The target is the polyketide synthase CurG from Streptomycetaceae, possibly a single domain of it: MHHALIVARIARSPAQDIAGVFAASDPGELRHLVGVTQRSLFQFGDVYMHFIEAGAGPGPRIAKVTGHPEFVDISRKLEAYVSPYDPQTWRSPRDAMGRCFYHWERD

Our starting binder is this nanobody: QWQLVESGGGLVQAGGSLRLSCTASGFIFSDFPMGWYRQTAGNEREWVAFISTDGITYYADSVKGRFTISRDNAKNTVYLQMNSLKPEDTAVYYCAAISLFPPKISWGQGTPVTVSS

The two are predicted to dock like this:
């Protein structure tokens, strides 16, 4: 299993609106093409945290999401609520990913 | 600064062809899906074509078979080849870089295309 944590800022707290966008998309083709098996969205103050678990496919696939029209539609809808954590240093989706520095799991 | 600069727009006869280019700077171009939108006066921007980081393409039904999107990561450039142009293709065409991580769409300034009958 591959994991990613995307970290950004949330300008307002419209959690239900954000959840609705993913709830509409996650049953569909885009989630299948990317290989996501779990998605969780967290907010703490003005920090947005998006946790993804994906199957045995390459981890880089999550960082290089396809140009599927549904993916673009999600981005368009969410950019009103969420923005890069540090816009001055953000040059790639990889710059928004949390560094995992400890992992434990039961077999 | 992120920049997206379109070129190649202009006036063309119906049935003709035109190639748009969009050159990007200020970000890692190969890490972003790219797209083209178009807009007519009084309407919202409409999706035309997208290309993934791996080169997989998607098209709006109104342009399938006539338009081709491509990218050259070495040149930080995305292209739109427009064939069999119709007067209804008249619009301002915008290049876009798209991200979900976090959500953001970055737009170019637009390049006008006019298709005369």
């Amino acid at each position: 299993m591959h994991h990613a944590l995307i970290v950004a800022r949330i300008a307002r707290s419209p959690a239900q609106d954000i959840a609705g966008v993913f709830a509409a998309s996650d049953p569909g083709e885009l989630r299948h093409l990317v290989g996501v098996t779990q998605r969780s969205l967290f907010q703490f103050g003005d920090v947005y945290m998006h946790f993804i678990e994906a199957g045995a496919g390459p981890g880089p696939r999550i960082a290089k999401v396809t140009g599927h029209p549904e993916f673009v539609d999600i981005s368009r809808k969410l950019e009103a609520y969420v923005s890069p954590y540090d816009p001055q240093t953000w040059r790639s989706p990889r710059d928004a990913m949390g560094r995992c520095f400890y992992h434990w799991e039961r077999d | 600064q992120w920049q997206l600069v379109e070129s190649g727009g202009g006036l063309v006869q119906a049935g003709g062809s035109l190639r748009l280019s969009c050159t990007a700077s200020g970000f890692i171009f190969s890490d972003f899906p790219m797209g083209w939108y178009r807009q007519t006066a009084g309407n919202e921007r409409e999706w035309v074509a997208f290309i993934s980081t791996d080169g997989i393409t998607y098209y709006a039904d109104s342009v399938k078979g006539r338009f081709t999107i491509s990218r050259d990561n070495a040149k930080n450039t995305v292209y739109l080849q427009m064939n069999s142009l119709k007067p209804e293709d008249t619009a301002v065409y915008y290049c876009a870089a798209i991200s979900l991580f976090p959500p953001k769409i970055s737009w170019g300034q637009g390049t006008p295309v006019t298709v005369s009958s």

We number each chain sequentially, without an antibody numbering scheme. At the outset, the binder's CDR1 loop lies against target W90 through R94, and CDR2 sits near target G67 through V72. CDR3 runs along the target helix carrying S75 and reaches strand residues I6, A8 and I52. Every structure and every shift in binding here is a computational prediction, untested by measurement.

## Candidate 1: F50Y/S99T/L100D

F50Y/S99T/L100D is predicted to bind more weakly, so the starting design remains the current lead. In CDR2, Y50 loses contact with target V72, while in CDR3, T99 keeps the serine's contacts. D100 hydrogen-bonds to target S75, but leaves I74 and puts a charge against F71. That may be costly, though we cannot separate the three changes.

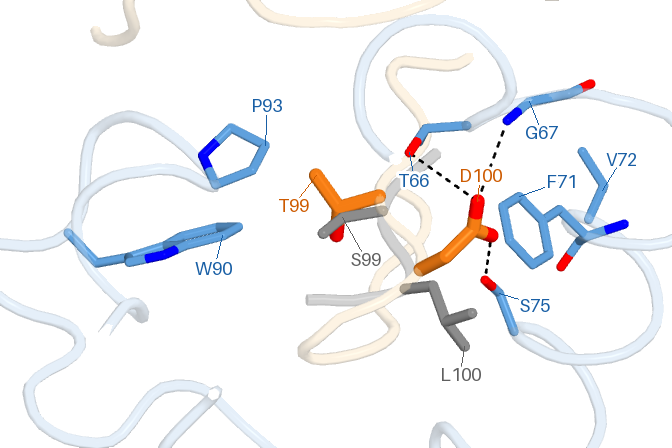
L100D and S99T, with old side chains gray and new ones orange, near target T66, F71, S75 and W90 in blue. Dashes in these pictures mark polar contacts in a single prediction; the text counts only contacts that most of the models share.

## Candidate 2: D54G

With D54G in CDR2, predicted affinity increases, and we keep the change. The aspartate has no stable partner, whereas glycine forms a backbone-to-backbone hydrogen bond with target A63. Binder S52 also engages target A63 and K64. Glycine's flexibility plausibly lets the loop settle closer.

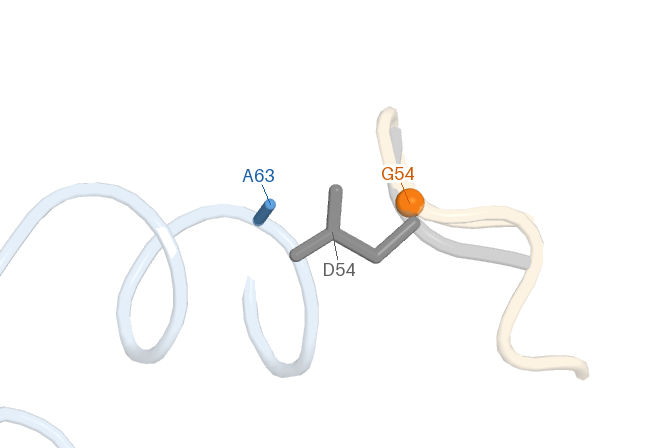
D54G beside target A63.

## Candidate 3: F32W/P33Y/K104L

F32W/P33Y/K104L is predicted to be beneficial and becomes the current lead. In CDR1, W32 gives up packing against target W90 and hydrogen-bonds to the R91 backbone, while position 33 switches from target T66 to I62. In CDR3, L104 meets target W90, as the lysine does. The whole binder shifts too, with W47 and F50 leaving target P69, so this comparison alone credits no single change.

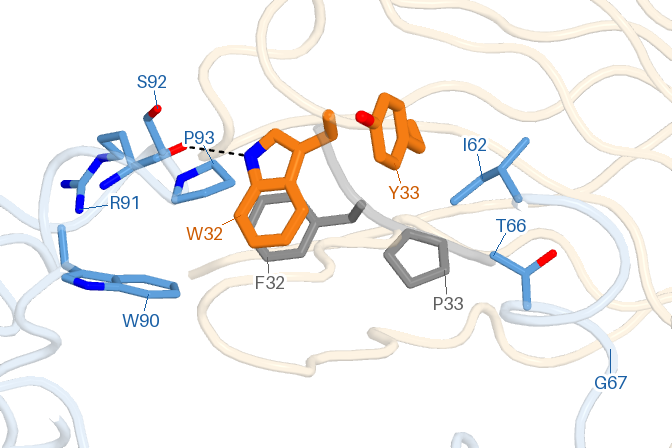
F32W and P33Y with target I62, T66 and W90 through P93.

## Candidate 4: L104K

Restoring lysine through L104K is predicted to be strongly deleterious, so leucine stays. Leucine rests against target W90, but lysine only grazes it, along with F71, S75 and E79. This isolates position 104 and suggests that an uncharged, hydrophobic side chain better suits the tryptophan ring.

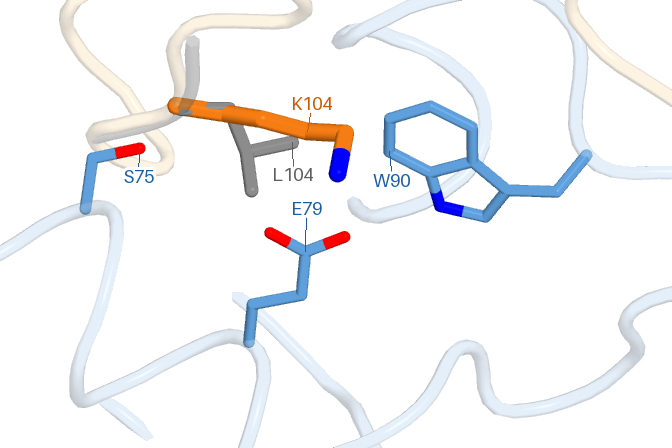
L104K near target S75, E79 and W90.

## Candidate 5: I28T

Predicted affinity decreases with I28T in CDR1, and we set it aside. The backbone hydrogen bond to target R91 survives, but the smaller threonine no longer reaches target S92. That lost packing may matter in this version of the loop.

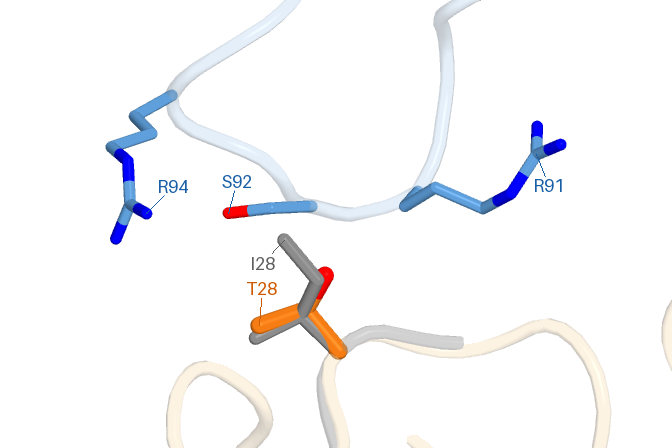
I28T alongside target R91, S92 and R94.

## Candidate 6: I28A/F101Y/L104K

I28A/F101Y/L104K is predicted to bind far more weakly and is dropped. A28 and K104 keep their predecessors' partners, though binder W2 loses target R91. In the current lead, CDR3's F101 lies against hydrophobic target residues V34, V36 and I52. Tyrosine bonds to the V34 backbone but loses V36. L104K, already unfavorable alone, could explain much of the decline.

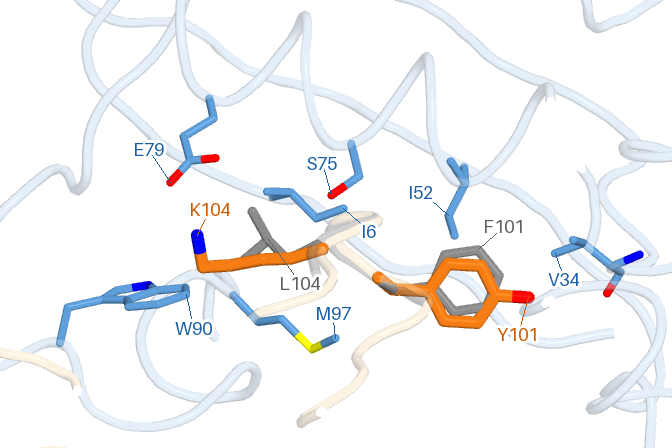
F101Y and L104K with target V34, I52, E79 and W90.

## Candidate 7: I28L/I98T/F101Y

I28L/I98T/F101Y is predicted to be severely damaging, and the current lead stands. L28 loses the backbone bond to target R91, as does the side chain of binder W32. In CDR3, T98 loses target T66 and Y101 again loses target V36. Loosening both loops together may explain the size of the drop.

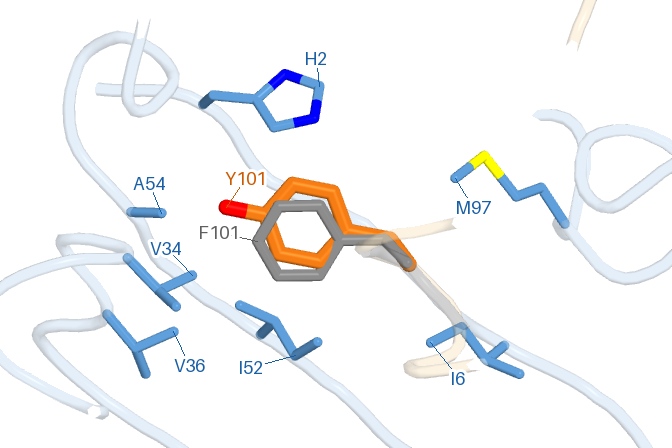
F101Y among target I6, V34, V36 and I52.

## Candidate 8: F101I

F101I alone is predicted to bind more weakly, so we retain phenylalanine. Isoleucine keeps target V34 and I52 but misses V36, and binder P102 loses target A96. Hydrophobicity alone seems insufficient, and the ring's shape and reach probably count.

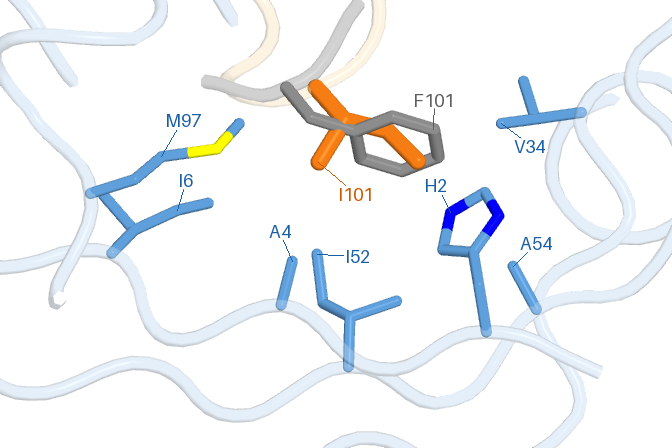
F101I among target I6, V34 and I52.

## Candidate 9: I28T/W32F/Y33A

I28T/W32F/Y33A is predicted to bind more tightly, and all three changes go forward. T28 adds a side-chain hydrogen bond to the target R91 backbone, F32 spreads across target W90 through P93, and A33 meets target T66 instead of I62. The binder shifts, bringing framework Y37 to target R76 and W47 back to target P69. Since I28T is unfavorable alone, either its effect depends on its neighbors or they outweigh it.

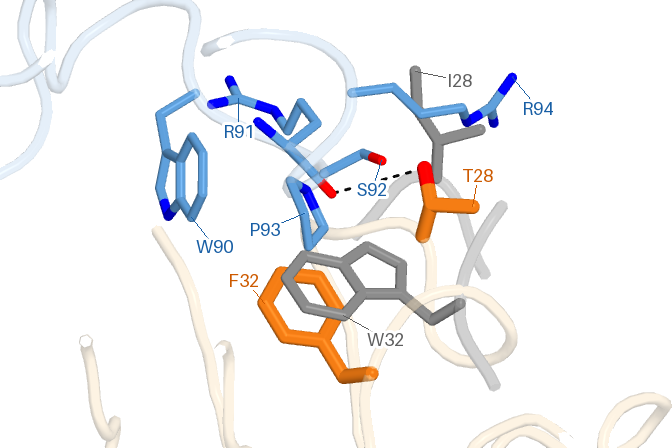
W32F and I28T beside target W90 through R94.

## Candidate 10: I56W/P103V/I105Y

Predicted affinity decreases sharply with I56W/P103V/I105Y, which we discard. In the current lead, CDR2's I56 touches target K64, while CDR3's P103 nestles among target Y48, S75, L78 and V82, and I105 meets target S75 and R76. Added bulk or the loss of proline's rigidity could interfere, but the candidate cannot be placed reliably, so its contacts are unknown.

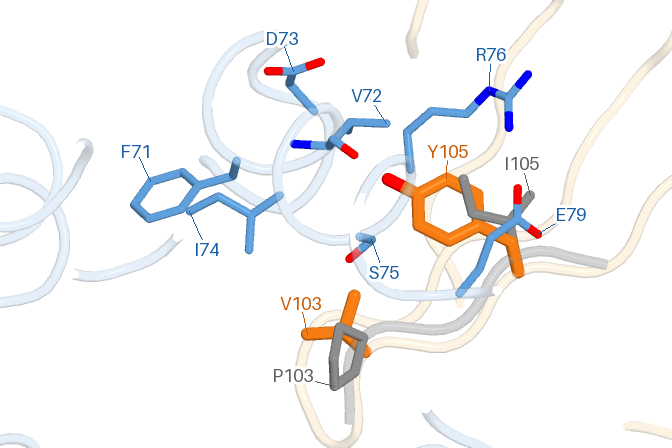
P103V and I105Y, overlaid on the current lead's pose, near target S75, R76 and E79.

## Candidate 11: F32L/F50T/P103R

F32L/F50T/P103R is predicted to be highly deleterious and goes no further. L32 loses target R91 and S92. T50 bonds to the target G67 backbone but gives up P69 and V72. R103 loses target Y48 and V82, bringing charge to a largely nonpolar patch. Poorer packing across all three loops is a likely cause.

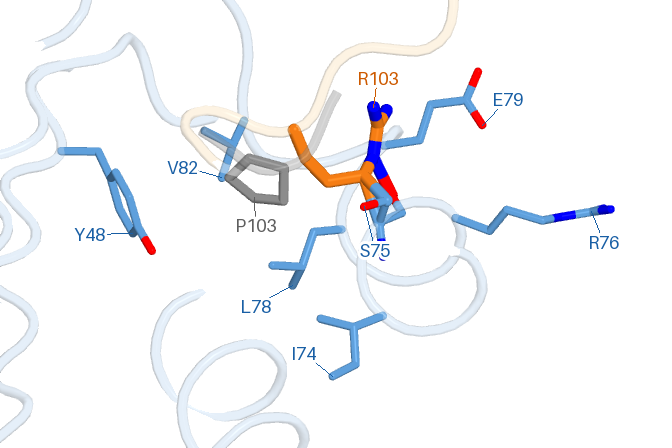
P103R with target Y48, I74, S75, L78 and V82.

## Candidate 12: P102Y

P102Y in CDR3 is predicted to bind much more weakly, so proline stays. It fits among target I6, A8, W90 and A96. Tyrosine may be too large there or may reshape the loop, but we have no trustworthy model of its contacts.

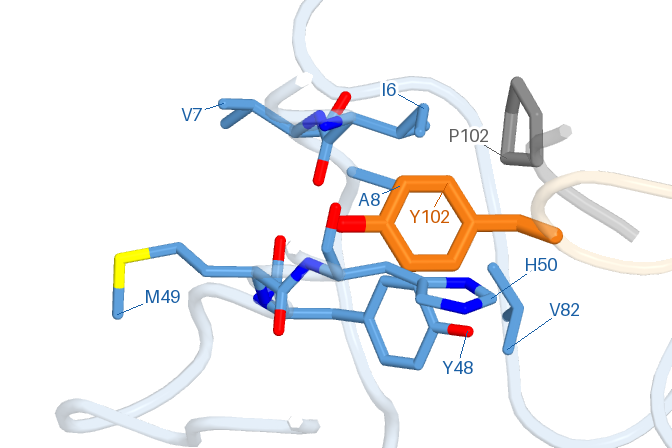
P102Y, overlaid on the current lead's pose, near target I6, A8, Y48 and H50.

## Candidate 13: S52D

S52D in CDR2 is predicted to be very damaging, and we keep serine. Its hydroxyl bonds to the backbone of target A63 and K64, a stretch that aspartate merely brushes. Binder T53 and G54 also lose their bonds to target T66 and A63. Larger, charged and unable to donate a side-chain hydrogen bond, aspartate probably pushes the loop away.

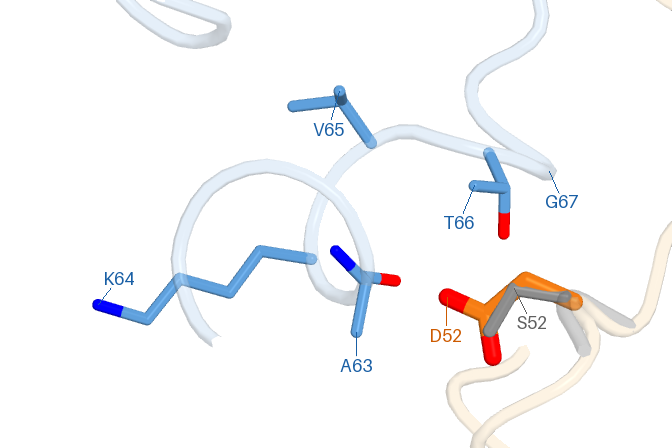
S52D beside target A63 through G67.

## Candidate 14: A33P/L100F/L104K

With A33P/L100F/L104K, predicted affinity decreases, leaving the current lead in place. P33 still touches target T66, and F100 adds target V72 and S75. K104, however, loses target V82 and S83, and binder S52 loses its bond to target K64. These losses may outweigh the added packing.

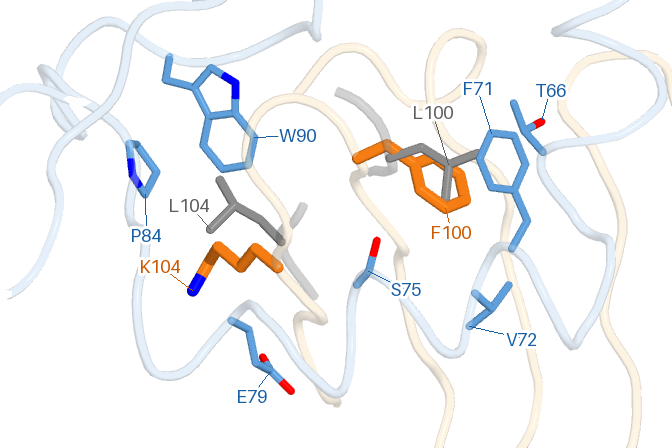
L100F and L104K with target F71, V72, S75, P84 and W90.

## Candidate 15: G26E/I98L/L104S

G26E/I98L/L104S is predicted to bind far more weakly and is not kept. CDR1's E26 preserves the backbone bond to target R91, and L98 still meets target V72. Small, polar S104 loses leucine's packing against target V82 through P84 and scarcely reaches W90. That makes it the likeliest cause, although it is not tested alone.

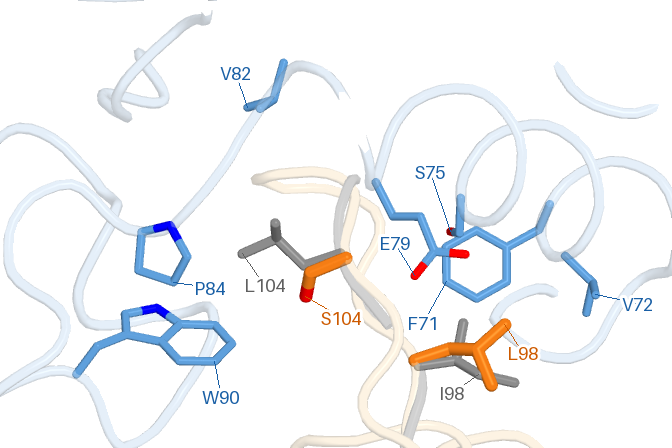
L104S and I98L with target V72, V82, P84 and W90.

## Candidate 16: D31N/I56L/I98F

Predicted affinity decreases steeply with D31N/I56L/I98F, so the current lead holds. There, CDR1's D31 hydrogen-bonds to target S92 and forms a salt bridge with R94, while I56 and I98 touch target K64 and V72, respectively. Neutral asparagine cannot make that salt bridge, but without a dependable bound structure the cause stays open.

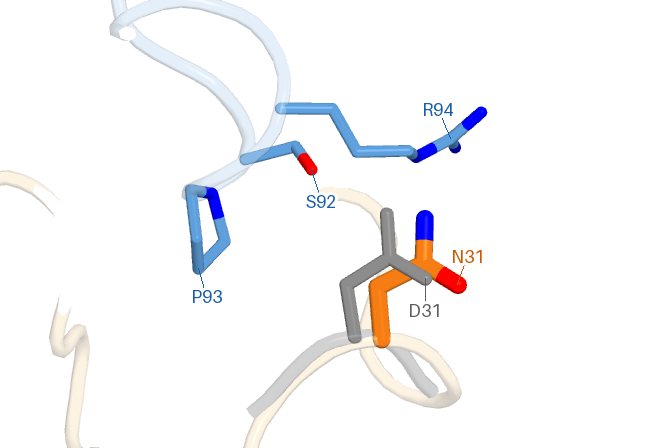
D31N, overlaid on the current lead's pose, near target S92, P93 and R94.

## What the predictions favor

The best design overall is candidate 9: QWQLVESGGGLVQAGGSLRLSCTASGFTFSDFAMGWYRQTAGNEREWVAFISTGGITYYADSVKGRFTISRDNAKNTVYLQMNSLKPEDTAVYYCAAISLFPPLISWGQGTPVTVSS

It carries I28T/P33A/D54G/K104L relative to the start and is predicted to bind much more tightly, with a confidently modelled interface.

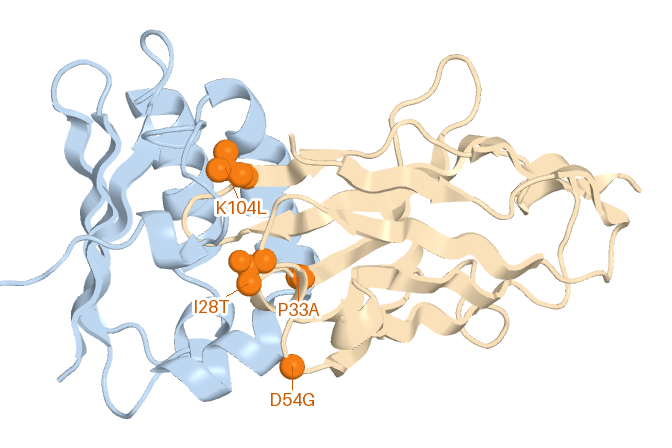
The whole complex, with the target pale blue, the binder pale orange and the side chains changed by I28T/P33A/D54G/K104L as orange spheres.

In CDR3, the predictions favor closely fitted nonpolar side chains: phenylalanine at 101 against the target's strands, prolines at 102 and 103, and leucine at 104 against target V82 through P84 and W90. In CDR2, they favor serine at 52 and glycine at 54, small residues that bond to the target backbone around A63.

In CDR1, the favored combination has T28 bonding to target R91, D31 pairing with target R94, F32 covering target W90 through P93, and a small A33 beside target T66. Support for these, and for binder P103, comes only from grouped changes.

The clearest things to avoid in the binder, according to the single-change predictions, are aspartate at 52 or 54, lysine at 104, a bulky tyrosine at 102, and isoleucine in place of the ring at 101.